Side-chain swaps in a minibinder against CheW

The target is the chemotaxis protein CheW from Oscillatoriales.

Target sequence: MLMLLFYVGKERYCVGAERVVEIIPMVALRKVAQAPEWVAGLFNYRGAIVPAIDLCCLLQSRPCVSALSTRMIVVNYWDEVGGSEQLFALIAERVTETLSREAMADMSMAMSLDNPPYLGEIVTDVQGMIQILRVEELGRIYRGKYLLPKGE

Starting binder: QNYIKRFEEEAQKVVAEGRKEPDKEKGKKMIEKKFAEISKKLNKEIEEEVSDEEEAYDLIIKPFMIAKKFVKEFN

Predicted starting complex, target first:
Amino acid sequence: MLMLLFYVGKERYCVGAERVVEIIPMVALRKVAQAPEWVAGLFNYRGAIVPAIDLCCLLQSRPCVSALSTRMIVVNYWDEVGGSEQLFALIAERVTETLSREAMADMSMAMSLDNPPYLGEIVTDVQGMIQILRVEELGRIYRGKYLLPKGE
Amino acid sequence: QNYIKRFEEEAQKVVAEGRKEPDKEKGKKMIEKKFAEISKKLNKEIEEEVSDEEEAYDLIIKPFMIAKKFVKEFN
């Protein structure tokens, strides 16, 4: 399985290539009132209004740095409740490499931590640990909290 | 720009070799591993040879999207 490598500070993360629609430069975002800091805002993506999640805010309680290597990763997930593909963007630092999941080793943790559902397995390569993000879980959390609830 | 054309040409050879594998899932995993290897080597060359940071970052992300396309077409 192909994966896209990116950074949040010094920490290495990846997402599955199947979920990646496009990687774009930072664009102007419209803030969402009363949203947590990790909801960076909304933007127009090819005629659709798409939310952006700042992964540095979510994971390290600070915004991503304003650098040329900071990008927006447009991802999709299948919304089982609505029966449709949904789009959102992940803002991440130093979006850079293609990875093969099968070329990396799983890492067993000696102690289980109570991780958020969007943190997947930890894998390793010669440079160290890489945290897999579960795009579907991020989309599910955002939809449940900050988009209009269905049937309310 | 020679980097992206080089990646595409190498990726076509990788796909052709992967199609020789009788097990389609195994062939797909073989090409994915090779794409990651080629992409990493190319990105290192781009970082060393391309002085304009914006151009370098634009070149580094393109192999990912190309590799994704080839994997999708392999199925």

All structures and binding outcomes here are computed predictions, with no experiment behind them.

The first mutant puts aspartate in place of Tyr57, valine in place of Ile61 and leucine in place of Phe64, all on the binder's third helix. The predicted direction for binding is downward, so the starting design remains the incumbent, the best so far. Positions 57 and 61 keep their target partners, Ser69 and Ile23. Leu64 loses the ring's contacts with target Met3, Ala17 and Val20 and lies along the strand from Val95 to Thr98. Losing the ring is a plausible cause, though this mutant doesn't isolate it.

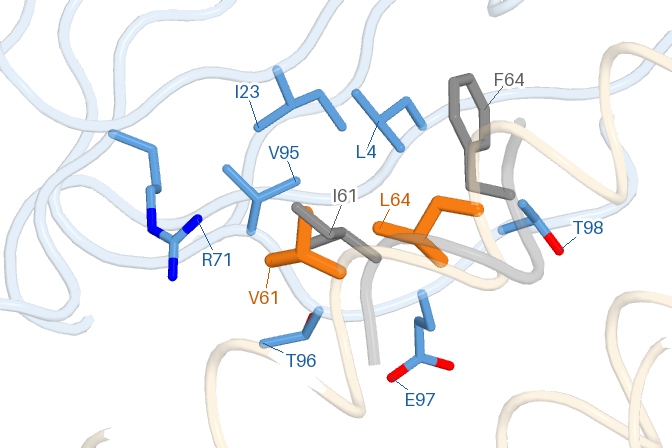
Leucine in place of Phe64 and valine in place of Ile61, with old side chains gray, new ones orange and target residues, including Leu4, Ile23 and Thr98, blue. Here and below, any dashes link polar atoms that lie close in one sampled model; the text counts only contacts that most of the models share.

With methionine in place of Pro63, predicted binding would probably improve, and this mutant becomes the incumbent. The proline only grazes target Thr98, and methionine has no lasting target contact, although binder Ile61 now rests against target Arg71. The benefit may be indirect: proline lacks the backbone NH that a helix uses for hydrogen bonding, so replacing it could steady the third helix.

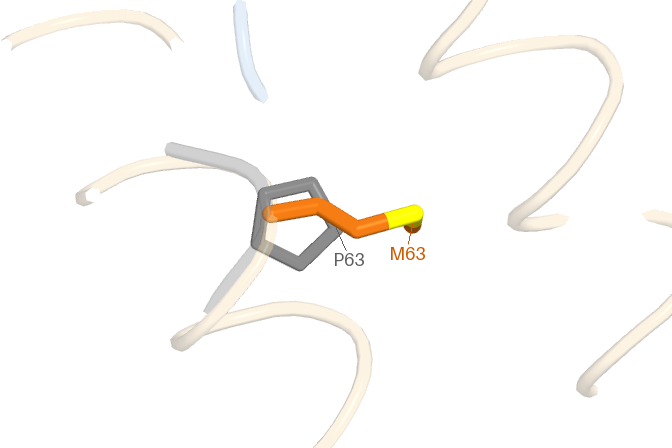
Methionine in place of Pro63, with no target residue near enough to draw.

There is reason to expect that phenylalanine in place of Glu32, on the second helix, weakens binding. The ring still touches target Met1 and Leu2, and a negative charge near target Glu102 is gone, but so is the hydrogen bond to the Met1 backbone. That bond seems worth more than relief from the repulsion. Glu32 stays.

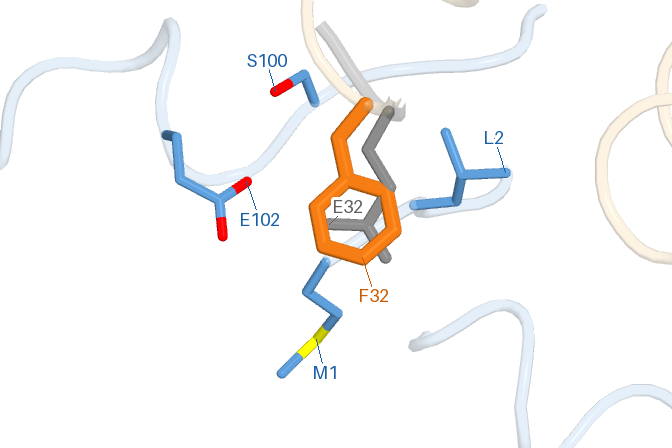
Phenylalanine in place of Glu32, beside target Met1, Leu2, Ser100 and Glu102.

Next come arginine in place of Glu32, arginine in place of Ser39 and aspartate in place of Asn43, all on the second helix. Predicted binding goes sharply downward, and none is kept. Arg32 forms a salt bridge with target Glu102, and Arg39 hydrogen-bonds to target Thr98, which serine hardly reached. However, positions 32 and 43 lose their hydrogen bonds to the target backbone at Met1 and Thr96. The new side-chain pairings may be a poor trade for those bonds.

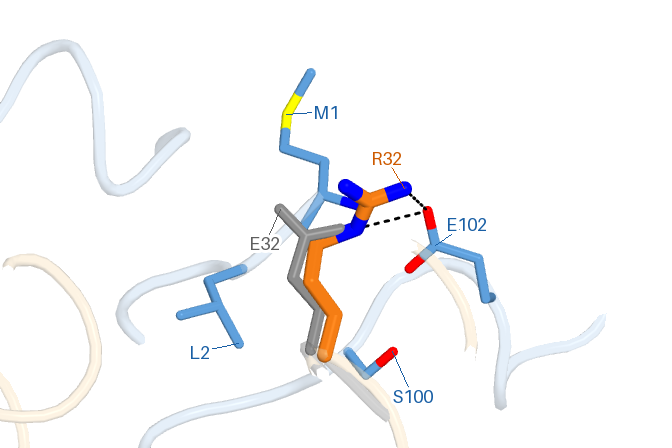
Arginine in place of Glu32, beside target Met1, Leu2, Ser100 and Glu102.

If lysine stood in place of Glu53, on the third helix, modelled binding would probably be much the same. The glutamate just brushes target Leu68, and lysine finds no regular partner, so the charge reversal has little to disturb. Binder Lys68 loses a hydrogen bond to the backbone of target Val20 at no evident cost. The incumbent stays.

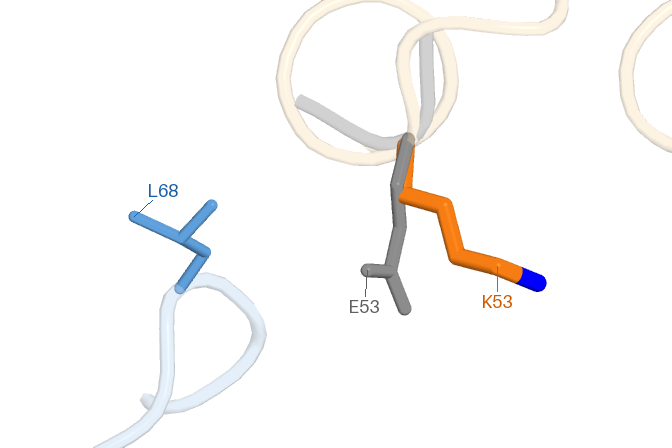
Lysine in place of Glu53, near target Leu68.

Tyrosine in place of Phe74 is expected to make binding neither stronger nor weaker. Neither ring, at the end of the third helix, keeps contact with the target, so the added hydroxyl has no apparent job. The swap is dropped.

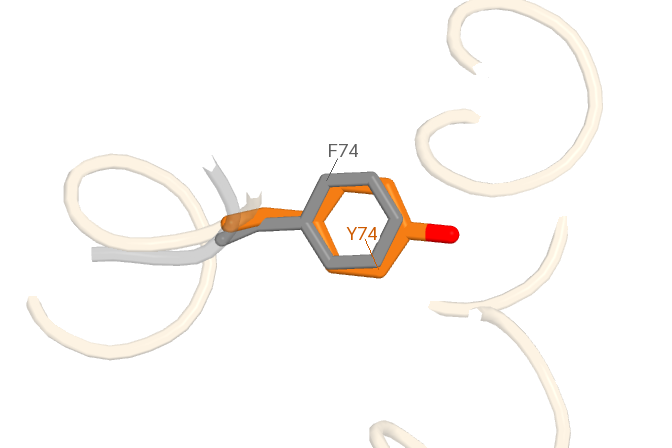
Tyrosine in place of Phe74, with no target residue in drawing range.

For alanine in place of Ile60 with leucine in place of Phe70, the predicted direction is upward, and both third-helix swaps join the incumbent. Ala60 still sits against target Thr96, while position 70 has no consistent target contact before or after. Binder Tyr57 gains contact with target Arg94 and Val95, and binder Lys68 leaves target Glu18. A smaller residue at 60 may let the helix settle against the target strand, but Leu70 could also contribute through the binder's own fold.

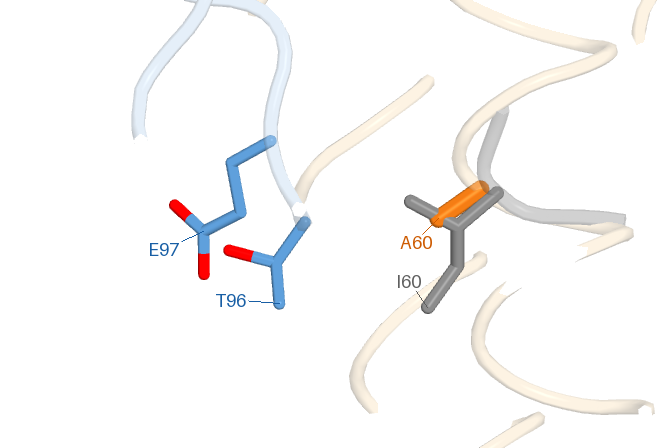
Alanine in place of Ile60, beside target Thr96 and Glu97.

If tyrosine were put in place of Phe74 on this new incumbent, predicted binding would probably be untouched again. The position still doesn't engage the target with either side chain, and phenylalanine stays.

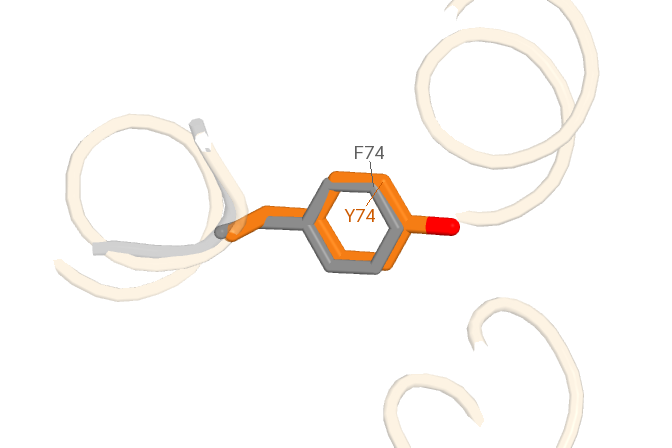
Tyrosine in place of Phe74, with no target residue close enough to show.

There is reason to expect that leucine in place of Ala36, on the second helix, makes binding much weaker. Alanine nestles against target Leu99 and Ser100, whereas leucine keeps only Leu99. The likely reading is that the helix passes so close to this strand that a methyl group fits and a bulky side chain doesn't. Ala36 is retained.

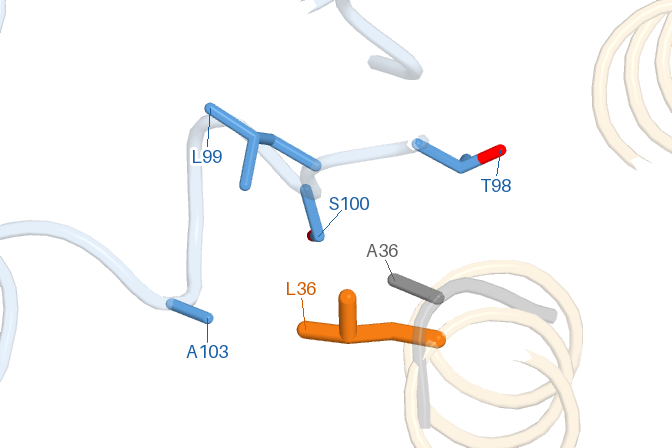
Leucine in place of Ala36, beside target Thr98, Leu99, Ser100 and Ala103.

Now take isoleucine in place of Lys33, alanine in place of Ser39 and aspartate in place of Tyr57. Computed binding moves upward, and all three are carried forward. Ile33 leans on target Glu102, where lysine only skimmed Ser100, and position 39 remains marginal at target Thr98. Asp57 trades tyrosine's packing against target Ser69 and Arg94 through Thr96 for a salt bridge with Arg94. Binder Glu53 also comes against Arg94 and hydrogen-bonds to Ser69, while binder Asn43 bonds to the Thr96 backbone. An acid beside that arginine makes chemical sense, but Asp57 can't take sole credit: it is never tested alone, and it was also in the first mutant, which fared worse.

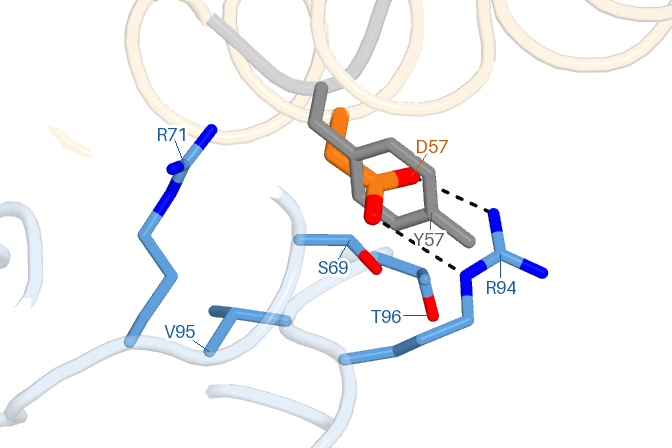
Aspartate in place of Tyr57, with target Ser69, Arg71, Arg94, Val95 and Thr96.

With proline in place of Lys29, alanine in place of Glu53 and tyrosine in place of Phe64, predicted binding would probably be badly compromised. Pro29 gives up contact with target Glu102 and may strain the second helix. Ala53 loses the hydrogen bond to target Ser69 and the salt bridge with target Arg94. Tyr64 keeps phenylalanine's neighbours but brings a hydroxyl among them. Any of these could hurt, and the incumbent stands.

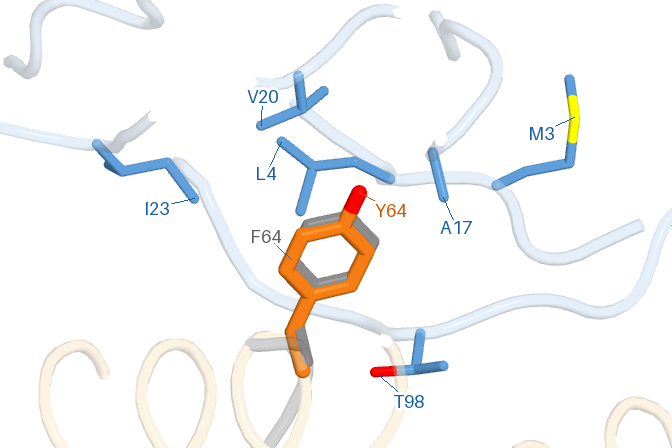
Tyrosine in place of Phe64, among target Leu4, Ala17, Val20, Ile23 and Thr98.

Leucine in place of Phe64, glutamine in place of Met65 and leucine in place of Ala67 are together expected to weaken binding greatly. Leu64 holds on to target Leu4 and Thr98 but no longer reaches Ala17, Val20 or Ile23. Position 65 stays peripheral, near target Val21, while Leu67 makes fuller contact with target Leu2 and Thr98 than alanine did. The hydrogen bonds from binder Asn43 and Glu53 also go. Extra packing nearby apparently can't make up for an underfilled hydrophobic patch and these lost bonds, and the mutant is discarded.

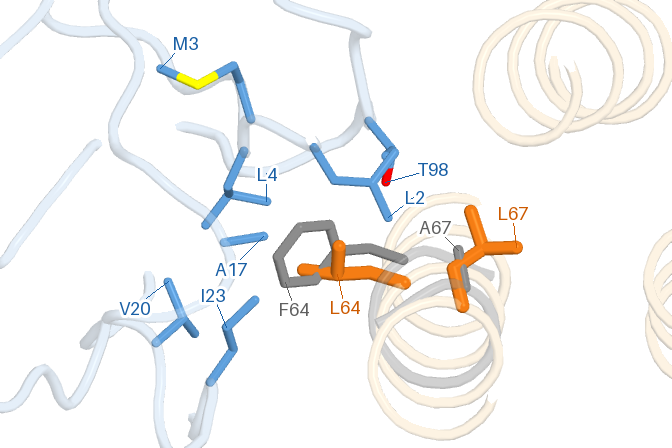
Leucines in place of Phe64 and Ala67, with target residues including Leu2, Leu4, Ile23 and Thr98.

For proline in place of Ser51, predicted binding moves in neither direction. This residue lies in the loop between the second and third helices, with no sustained target contact in either form, and loops often accommodate proline more easily than helices do. Serine stays.

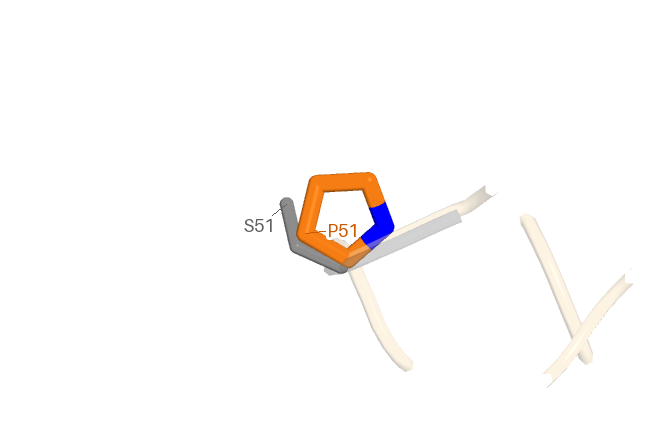
Proline in place of Ser51, with no target residue near enough to draw.

If the binder had valine in place of Ile4, glycine in place of Pro22 and alanine in place of Glu49, modelled binding would probably be unaffected. These sit in the first helix, a loop and the second helix, respectively, and none engages the target before or after. The incumbent is unchanged.

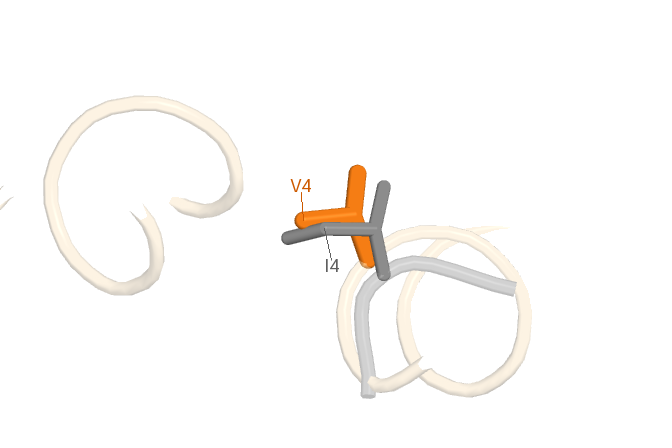
Valine in place of Ile4, with no target residue in drawing range.

There is reason to expect that glycine in place of Pro22, paired with lysine in place of Glu48, leaves binding about where it is. Neither the loop position nor the reversed charge on the second helix has a steady partner on the target, and neither swap is kept.

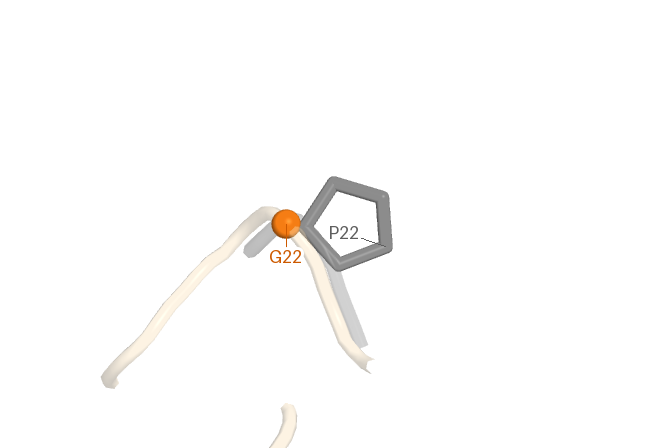
Glycine in place of Pro22, with no target residue close enough to show.

Isoleucine in place of Glu54, on the third helix, gives no clear shift in predicted binding. It keeps the contact with target Leu68 and adds target Ser69, while binder Glu53 loses its hydrogen bond to that serine. The gain and loss may cancel, and Glu54 stays.

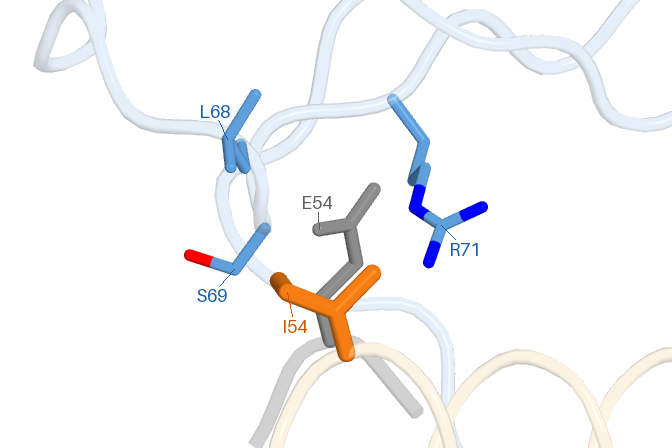
Isoleucine in place of Glu54, beside target Leu68, Ser69 and Arg71.

If tyrosine in place of Phe64 were the only swap, predicted binding would probably be severely compromised. Both rings touch target Leu4, Ala17, Val20, Ile23 and Thr98, so those contacts don't explain the drop. One inference is that a hydroxyl is costly to bury in this largely nonpolar patch. Elsewhere, binder Glu47 comes near the like-charged target Glu97, and binder Glu53 loses its bond to target Ser69. Phe64 stays, and tyrosine alone could have accounted for the earlier result with Pro29 and Ala53.

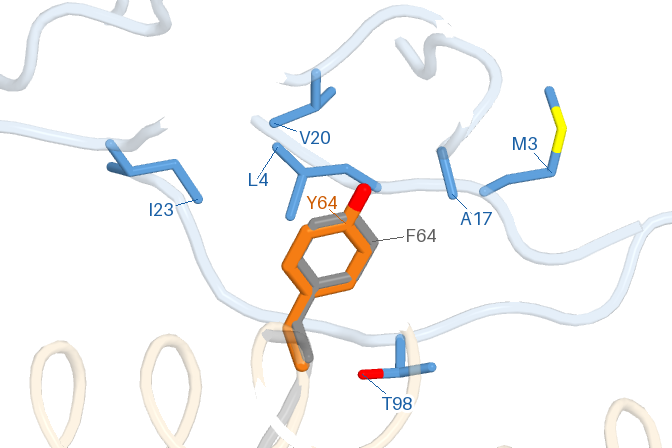
Tyrosine in place of Phe64, among target Met3, Leu4, Ala17, Val20, Ile23 and Thr98.

Histidine in place of Phe64 is expected to make binding far weaker. The smaller, polar ring keeps target Leu4 and Ala17 and hydrogen-bonds to Thr98, but lets go of Val20 and Ile23. Binder Asn43 and Glu53 lose their hydrogen bonds as well. Being aromatic seems insufficient here without phenylalanine's size and nonpolar surface, and the incumbent holds.

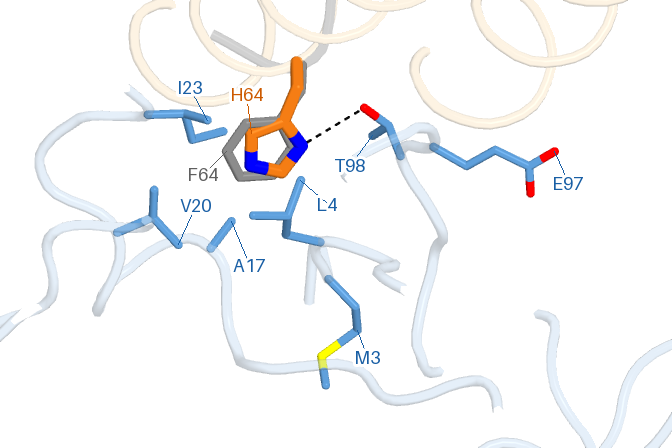
Histidine in place of Phe64, among target Leu4, Ala17, Val20, Ile23 and Thr98.

For glutamate in place of Lys29, alanine in place of Glu47 and isoleucine in place of Glu55, predicted binding stays level. Glu29 still lies against target Glu102 despite their like charges, which suggests that charge matters little here. Positions 47 and 55, on the second and third helices, have no persistent target contact either way. None is carried forward.

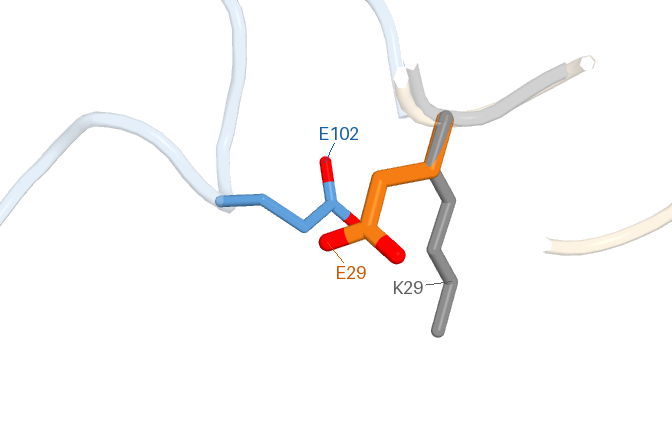
Glutamate in place of Lys29, beside target Glu102.

The best design overall carries Ile33, Ala39, Asp57, Ala60, Met63 and Leu70. It is predicted to bind far better than the starting design, and its interface is modelled with confidence.

Final binder: QNYIKRFEEEAQKVVAEGRKEPDKEKGKKMIEIKFAEIAKKLNKEIEEEVSDEEEADDLAIKMFMIAKKLVKEFN

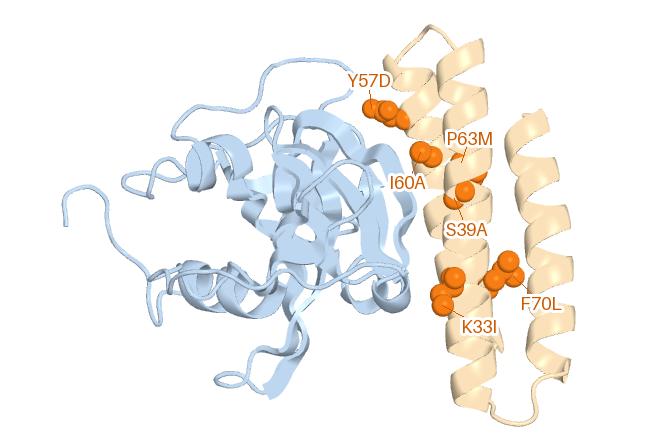
The whole final complex, with the target pale blue, the binder pale orange and side chains that differ from the start as orange spheres.

What the predictions favor most clearly is phenylalanine at binder position 64, against target Leu4, Ala17, Val20, Ile23 and Thr98. Tyrosine and histidine each do much worse alone, and both mutants containing Leu64 fall behind. Binder Ile61 and Val71 extend the nonpolar face, reaching target Ile23 and Leu2. Along the target strand from Thr96 to Ser100, small side chains are favored: clearly alanine at binder position 36, and more tentatively at 60. The third helix also does better with methionine than with proline at 63.

Around that core, the predictions favor binder Glu32 hydrogen-bonding to the target backbone at Met1 and, less certainly, Asn43 doing so at Thr96. The best design also faces the target's arginines with acids, pairing Glu53 and Asp57 with Arg94 and Asp58 with Arg71, though none of these bridges is tested in isolation. The things to avoid are bulk at 36, a smaller or more polar residue at 64, and giving up the backbone bond at 32 for a ring or a tempting salt bridge. Swaps in the loops and at most other positions off the interface make little predicted difference.